Let's begin with a phenylalanine. It sits on a helix of our target, holo-[acyl-carrier-protein] synthase, an oily ring in a stretch rich in glutamates and lysines. Our binder is a nanobody, and we edit its three binding loops, CDR1, CDR2 and CDR3.

Here is the target: MAIGVDIEDIERFKGKSEDFFNRVFTDLELEYCFKYSKPESHLAARFCAKEAVVKALTALDIENVSYKDIEVFHNEKHCPQIRILKPIDKNIIFQLSLSHDRTKAIAFVTAQEQ

And here is the starting nanobody: EVQLVESGGGLVQPGGSLRLSCAASGFTFSYGFMSWVRQAPGKGLEWVATISLRLGTTDYVDSVKGRFTISRDNAKKSLYLQMNSLRAEDTAVYYCAKAYGRDLPNASRGQGTLVTVSS

Structure prediction before any mutation:
Amino acid sequence: MAIGVDIEDIERFKGKSEDFFNRVFTDLELEYCFKYSKPESHLAARFCAKEAVVKALTALDIENVSYKDIEVFHNEKHCPQIRILKPIDKNIIFQLSLSHDRTKAIAFVTAQEQ
Amino acid sequence: EVQLVESGGGLVQPGGSLRLSCAASGFTFSYGFMSWVRQAPGKGLEWVATISLRLGTTDYVDSVKGRFTISRDNAKKSLYLQMNSLRAEDTAVYYCAKAYGRDLPNASRGQGTLVTVSS
């Protein structure tokens, strides 16, 4: 089992360009975040999740997975989850927890090979 | 500064058509959602339709499905509502809003455009 964690300033995500968002986030992630009047905390949390996934995958010797290959989505119970949008050689089960306060977002990820 | 200006309202007979426009400025018109809402005389705000600016996916209140079409032109920063087969109960002031679905009370919206459906 591998873990990853990341923390980010929410302020980092204010005023970012369309090009930045298109390189980092999937359409589903952008649709979710921009449902909120202040999307920055939701964007920061998803960026944290992508960073945490990269760290966890690196510990499992899995590389060349970009931010846009990593998608945060919500299951039927509205819990955030991870899926990888490109093929990887291993079956990996992810667990994800997100949190934020006024200024920071954090994500914690576990990655378990089946 | 979000600025929204509605136009295209007027007097029309039942069964007629109108096309409403909304000119938007002060925000990036390529993310998020835009909605049309309406307020009939003496009534509260009612959500009418929503469109995703990025994907173009739409949703409508049941009473207007098949009669109204929401659309946008991101290059012109414009939102539209094509209203066909108008009925007396469609009489209202129509507003565009920078909001997803039913988040009406807290959304930025314009001054509105009056649609009157009457013989």

Residues are numbered sequentially along each chain, with no antibody numbering scheme. Every structure and every effect I describe comes from a computational prediction, and none is measured. Each variant is built on the best design so far, which I call the template. At the outset, the template has no reliable placement on the target.

## Variant 1: CDR1 and CDR2

Following Y31K+G32S+L55G, the complex shows impaired predicted binding. The binder trades a ring for a positive charge in CDR1, adds a hydroxyl beside it, and loses a leucine in CDR2. Neither design docks convincingly, so contacts can't tell us why, and we keep the template.

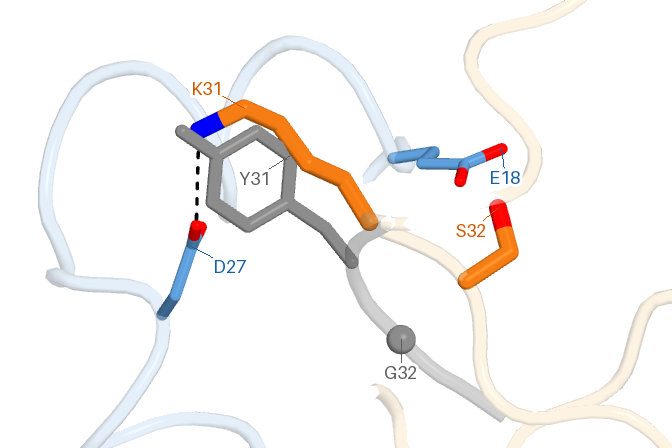
Y31K and G32S near target Glu18 and Asp27, with the old binder laid onto the new pose, old side chains in gray, new ones in orange and target residues in blue. In every panel, a dashed line is a polar contact in that particular model; only those that persist from model to model count as bonds in the text.

## Variant 2: A ring and a lysine

In silico, G32F+R54K should lower affinity for the target. A flexible CDR1 glycine becomes a bulky aromatic, while CDR2 swaps one positive side chain for another. The placement remains too uncertain to interpret, and we drop the pair.

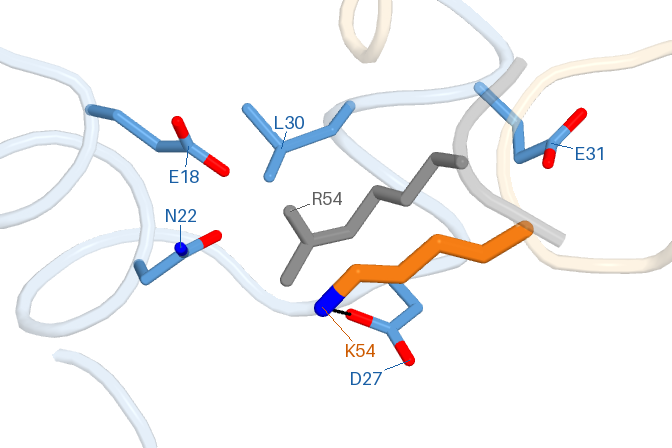
R54K with target Glu18, Asn22, Asp27, Leu30 and Glu31.

## Variant 3: An amide and a leucine

Relative to the template, Y31Q+R54L seems to disfavor complex formation in the model. CDR1 takes a polar amide and CDR2 gives up a charge, but no dependable interface appears. The template stays.

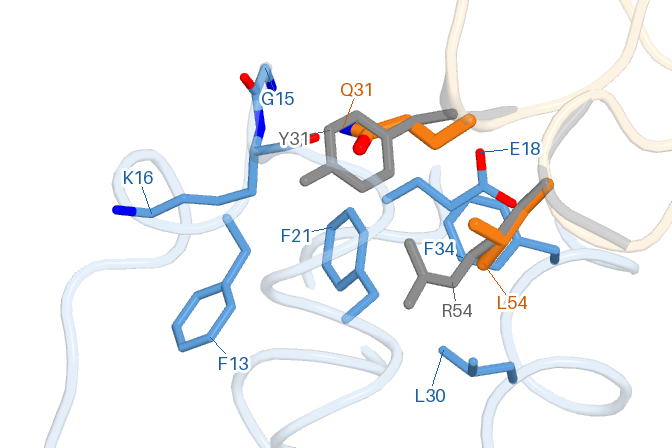
Y31Q+R54L, with the old binder overlaid on the new pose, beside target Phe13, Gly15, Lys16, Glu18, Phe21, Leu30 and Phe34.

## Variant 4: Replacing two aromatics

Following F33S+Y100R, modelled binding is weaker. Rings in the binder's CDR1 and CDR3 give way to a small polar group and a long positive one. That may remove useful nonpolar surface, though without a trustworthy pose I can only guess. We keep neither edit.

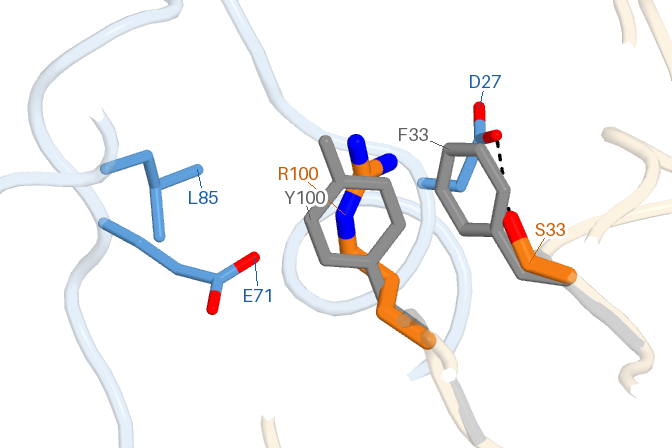
F33S+Y100R, with the old binder overlaid on the new pose, near target Asp27, Glu71 and Leu85.

## Variant 5: Within CDR2

In silico, S52N+R54K+L55G should reduce affinity. The loop gains an amide, keeps its positive charge and sheds a hydrophobic side chain. The nanobody still finds no definite seat, so we set these edits aside unexplained.

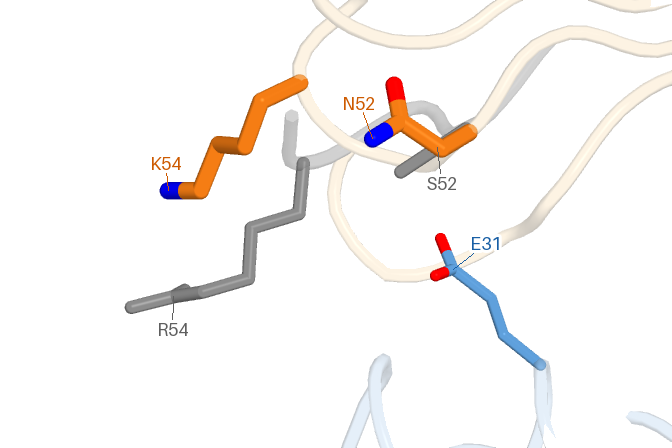
S52N and R54K near target Glu31, with the old binder superimposed on the new pose.

## Variant 6: Smaller side chains

Compared with the template, L55A+Y100Q is predicted to disfavor the complex. Both edits take away nonpolar bulk, in CDR2 and CDR3 respectively. Again we have no reliable contacts to read, and the template stands.

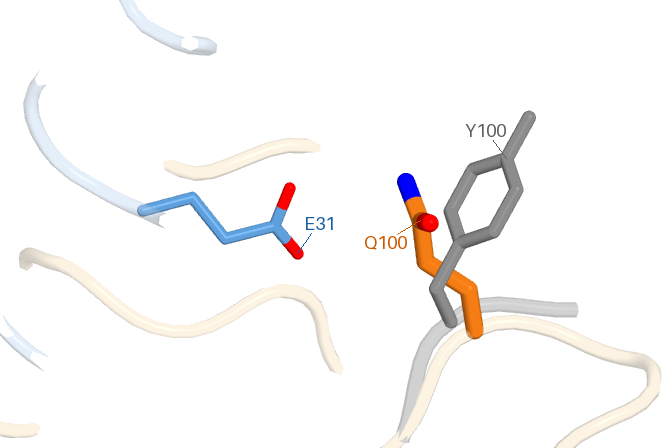
Y100Q near target Glu31, with the old binder superimposed on the new pose.

## Variant 7: Neighbors in CDR1

Following S30G+Y31T, the complex shows poorer computed binding. Glycine loosens the binder's backbone, and threonine puts a short polar branch where the ring was. The docking is unresolved, and we stay with the starting sequence.

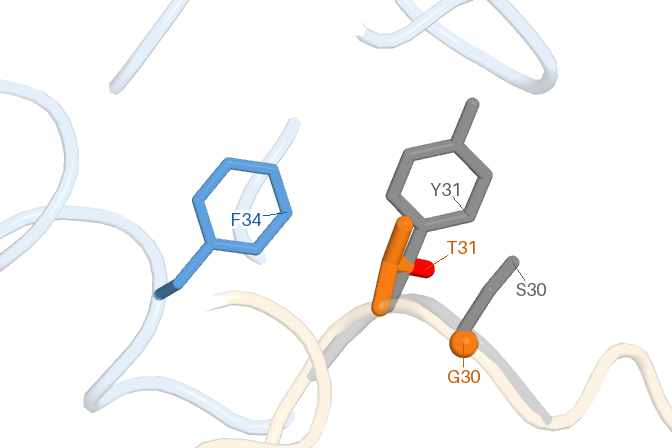
S30G+Y31T near target Phe34, with the old binder laid onto the new pose.

## Variant 8: Leucines in CDR1

In silico, T28L+Y31L should raise affinity greatly, and we now have a credible pose. The binder's Leu31 nestles against target Phe21, Leu30 and Phe34, while its Leu28 only grazes target Lys16 and Glu18.

A hydrophobic patch like this plausibly suits leucine better than the tyrosine, lysine, glutamine or threonine we have seen at binder position 31. Still, the edits arrive together, so they share the credit. This is our new template.

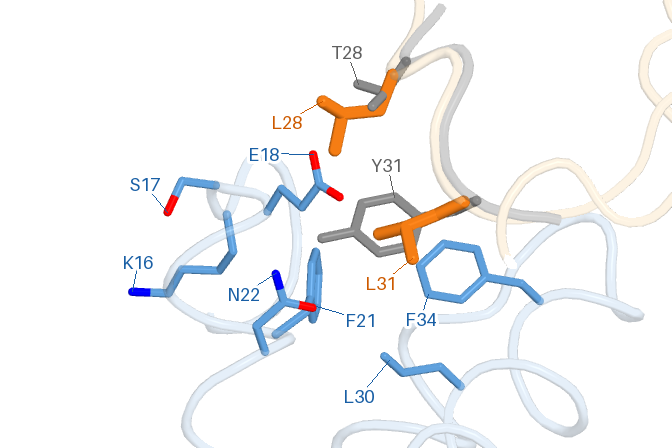
T28L+Y31L with target Lys16, Ser17, Glu18, Phe21, Asn22, Leu30 and Phe34.

## Variant 9: An edit in every loop

Relative to the template, G32F+L53G+Y100S seems to favor the modelled complex. Where binder Gly32 hardly reached target Phe34, Phe32 lies against Phe34, Ser37 and Pro39. In CDR3, Tyr100 simply rested on target Lys35; Ser100 keeps that contact and hydrogen-bonds to the lysine's backbone through both its own backbone and its hydroxyl. Binder position 53 has no persistent contact before or after.

Elsewhere, CDR1 gains packing on target Glu18, Phe21 and Glu31, while CDR2 loses some on Asp27 and Leu30. We carry all three edits forward. Notice that G32F was also in variant 2, so its value may depend on its neighbors.

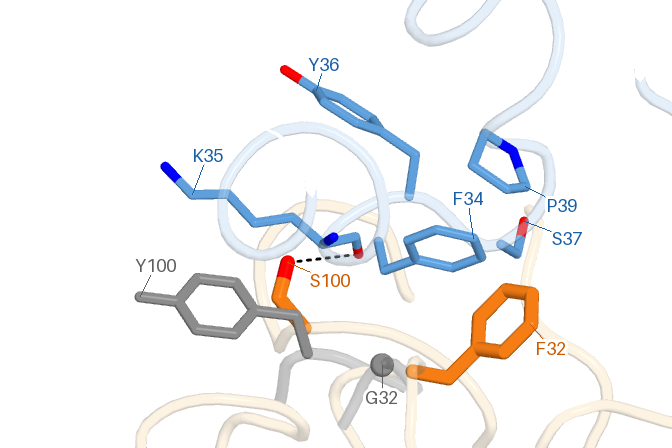
G32F and Y100S with target Phe34, Lys35, Tyr36, Ser37 and Pro39.

## Variant 10: Larger side chains

Following S30H+A99L+D103F, predicted binding is severely impaired. Binder His30 preserves the serine's hydrogen bond to target Glu18. In CDR3, however, Ala99 lay against target Ser37, and Asp103 hydrogen-bonded to that serine and leaned on target Tyr36. Neither replacement holds a contact, and binder Phe33 loses its backbone bond to target Phe34. Perhaps this target loop has no room for the added bulk. We discard the variant.

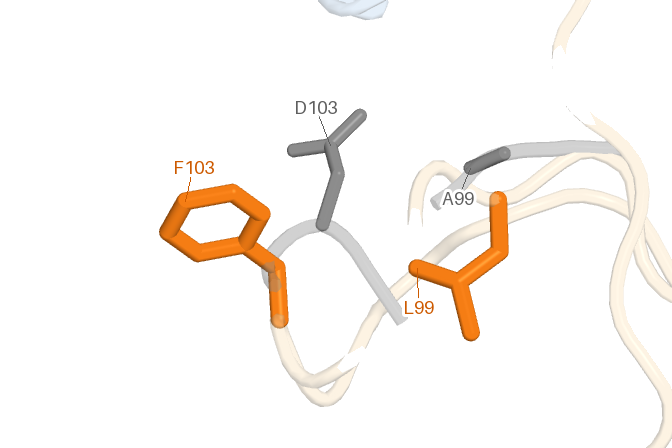
A99L and D103F, with the old binder laid onto the new pose and no target residue close enough to draw.

## Variant 11: CDR1 and CDR3

In silico, L28Y+F33V+D103S should lower affinity sharply. Binder Tyr28 meets target Ser17 and Glu18, where leucine met Phe21. Binder Val33 keeps the backbone bond to target Phe34 but lacks the ring's reach to Glu31. And binder Ser103 only skims the target loop that aspartate bonded to, as other links to target Ser37 also disappear. With losses so widespread, I can't blame a single edit. The template stays.

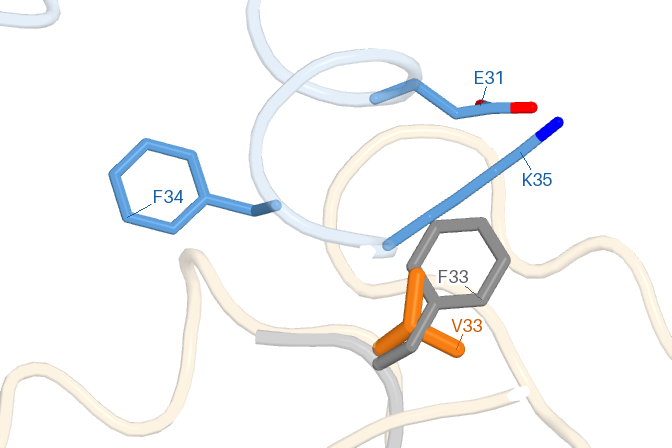
F33V with target Glu31, Phe34 and Lys35.

## Variant 12: Replacing two serines

Against the template, S52M+S100G is expected to disfavor complex formation. Binder Met52 touches target Glu31 but cannot replace the serine's hydrogen bond. Binder Gly100 retains only the backbone-to-backbone bond with target Lys35. Losing these hydroxyls may matter, as may fitting a long methionine into CDR2. We keep both serines.

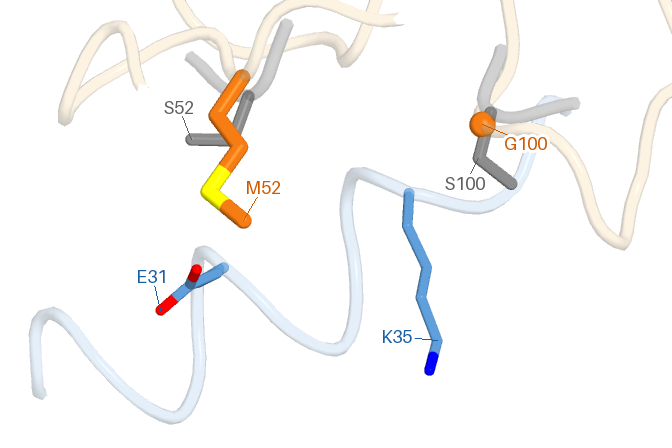
S52M+S100G with target Glu31 and Lys35.

## Variant 13: Serine to asparagine

Following S52N, the complex shows essentially unchanged predicted binding. Binder Asn52 merely brushes target Glu31, where serine made a hydrogen bond, and binder Leu55 lets go of that glutamate too. Meanwhile, binder Arg54 gains contact with target Leu30, and the backbone of binder Lys98 bonds to target Ser37. The serine's bond therefore looks dispensable, possibly because other contacts compensate. The template keeps Ser52.

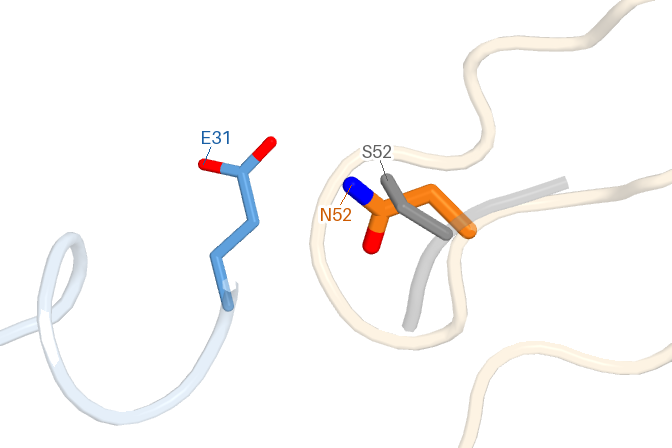
S52N beside target Glu31.

## Variant 14: Arginine to lysine

In silico, R54K should raise affinity for the target. Binder Arg54 formed salt bridges with target Glu18 and Asp27. Lys54 gives up Glu18 but keeps the Asp27 bridge and a hydrogen bond to target Asn22. It also settles against target Leu30 and bonds through its backbone to Glu31.

Here a lone edit earns the credit, and it joins the template. My inference is that the slimmer lysine fits this acidic stretch of helix more snugly. In variants 2 and 5, it had other edits for company and no established interface to refine.

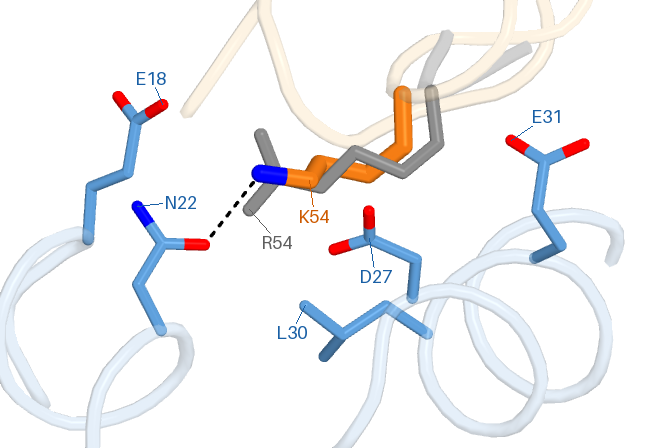
R54K among target Glu18, Asn22, Asp27, Leu30 and Glu31.

## Variant 15: Hydroxyls and a charge reversal

Relative to the template, F32S+F33Y+R102D seems to disfavor the predicted complex. Binder Ser32 scarcely reaches target Phe34, whereas the ring covered Phe34, Ser37 and Pro39. Binder Tyr33 reproduces the contacts of Phe33, and position 102 in CDR3 has no lasting contact with either charge. The missing ring is the likeliest cause, though it isn't isolated. We keep the template.

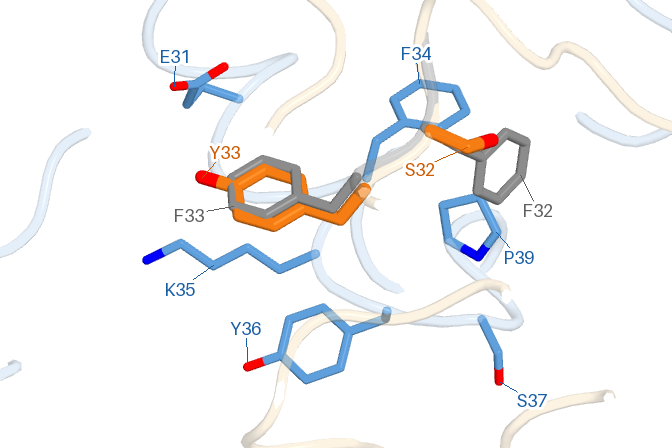
F32S and F33Y with target Glu31, Phe34, Lys35, Tyr36, Ser37 and Pro39.

## Variant 16: Replacing two leucines

Following L28F+L55Q, computed binding is impaired. Binder Phe28 keeps target Phe21 and adds Ser17 and Glu18. But binder Gln55 loses the leucine's packing and backbone bond with target Glu31, and its neighbors loosen too: Ser52 from target Glu31, and Lys54 from target Leu30. Broader contact in CDR1 apparently doesn't make up for a disturbed CDR2. Both leucines stay.

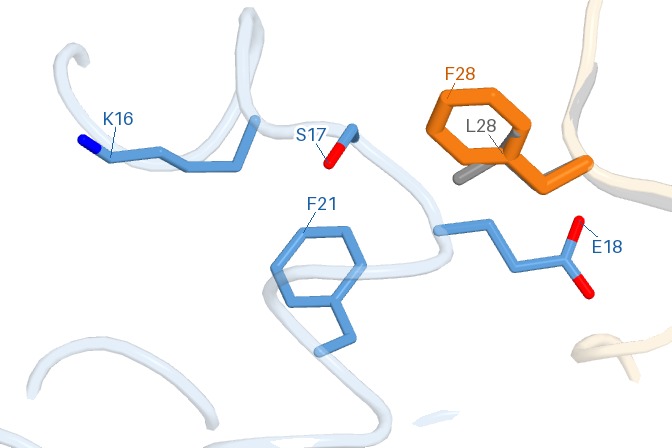
L28F with target Lys16, Ser17, Glu18 and Phe21.

## Variant 17: Two isoleucines

In silico, F32I+G53I should lower affinity substantially. Binder Ile32 holds none of the ring's contacts. Binder Ile53 engages target Glu31 and Phe34, where glycine only brushed Glu31, but the pose shifts. The binder loses Leu28's contact with target Phe21, Phe33's backbone bond to target Phe34, and Lys54's salt bridge to target Asp27. Hydrophobic character alone seems insufficient when the shape differs, and we take neither edit.

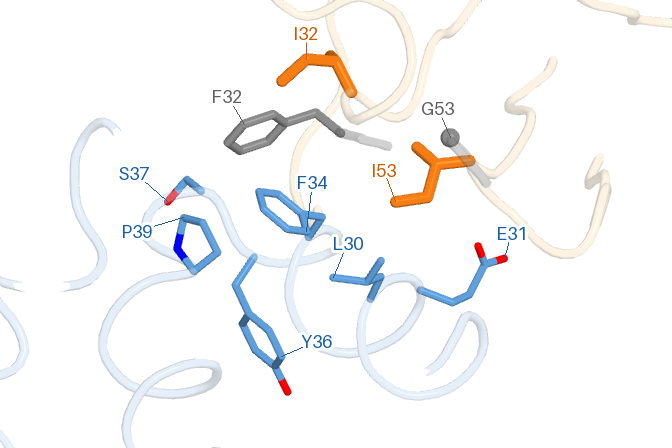
F32I+G53I with target Leu30, Glu31, Phe34, Tyr36, Ser37 and Pro39.

## Variant 18: Within CDR3

Compared with the template, S100D+A107S is predicted to favor complex formation. Binder Asp100 keeps the packing and backbone pairing with target Lys35, though the hydroxyl's bond is gone. Binder position 107 only grazes target Ser37 either way. Elsewhere, binder Gly53 gains a backbone bond to target Glu31, Leu28 reaches target Glu18, and Ala99 reaches target Tyr36, while Asp103 loses its hydrogen bonding to target Ser37.

A negative charge near a lysine could help, but no salt bridge appears, so the contacts don't fully explain the gain. Both edits enter the template.

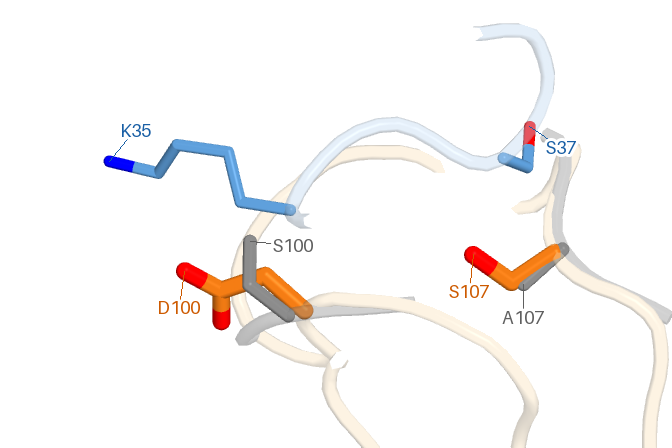
S100D+A107S with target Lys35 and Ser37.

## Variant 19: Proline and hydroxyls

Following L28P+F32S+F33Y, the complex shows greatly impaired predicted binding. Binder Pro28 keeps target Glu18 but exchanges Phe21 for Phe34. Binder Ser32 again gives up the ring's packing, Tyr33 again preserves its position's contacts, and CDR2 loses part of its hold on target Glu31. The drop is larger than in variant 15, perhaps because proline constrains CDR1, although the templates differ too. We reject these edits.

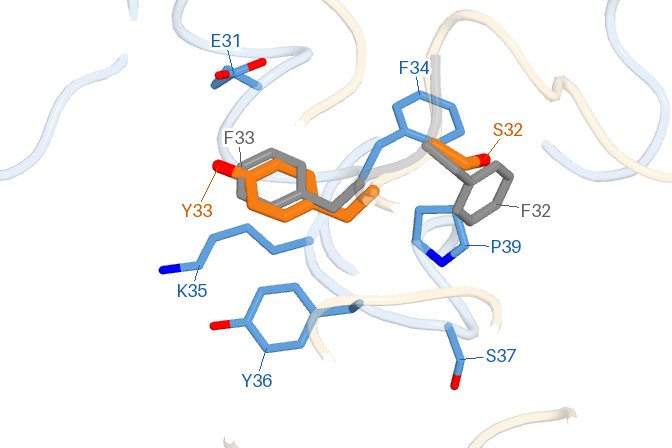
F32S and F33Y beside target Glu31, Phe34, Lys35, Tyr36, Ser37 and Pro39.

## What this target wants

The best design overall is variant 18, which carries T28L+Y31L+G32F+L53G+R54K+Y100D+A107S. It is predicted to bind far better than the start, with a confidently modelled interface.

Here is its sequence: EVQLVESGGGLVQPGGSLRLSCAASGFLFSLFFMSWVRQAPGKGLEWVATISGKLGTTDYVDSVKGRFTISRDNAKKSLYLQMNSLRAEDTAVYYCAKADGRDLPNSSRGQGTLVTVSS

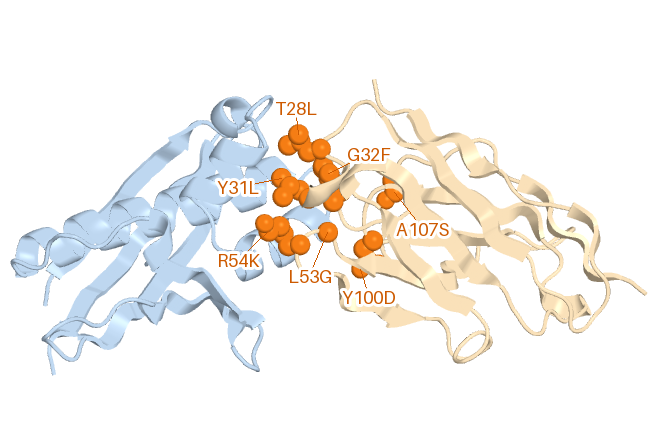
The whole final complex, with the target in pale blue, the binder in pale orange and side chains that differ from the start as orange spheres.

So what do the predictions favor? First, they favor a hydrophobic CDR1 over target Phe21 and Phe34, with leucines at binder positions 28 and 31, phenylalanine at 32, and an aromatic residue at 33 whose backbone pairs with target Phe34.

Second, they favor a CDR2 that complements the target's acidic helix. Binder Lys54 bridges to target Asp27 and bonds to Asn22, while the backbone of binder Gly53, Lys54 and Leu55 bonds to target Glu31. Serine or asparagine appears acceptable at binder position 52.

Third, they favor compact CDR3 residues, with Ala99 against target Tyr36 and Ser37, and Asp100 paired with the backbone of target Lys35.

As for what to avoid, designs fare worse in prediction when they remove the binder's Phe32 ring, replace its Leu28, Leu55 or Asp103, or put bulk in place of its Gly53 or Ala99. Each of those warnings comes from combined edits, so treat it as a lead to test.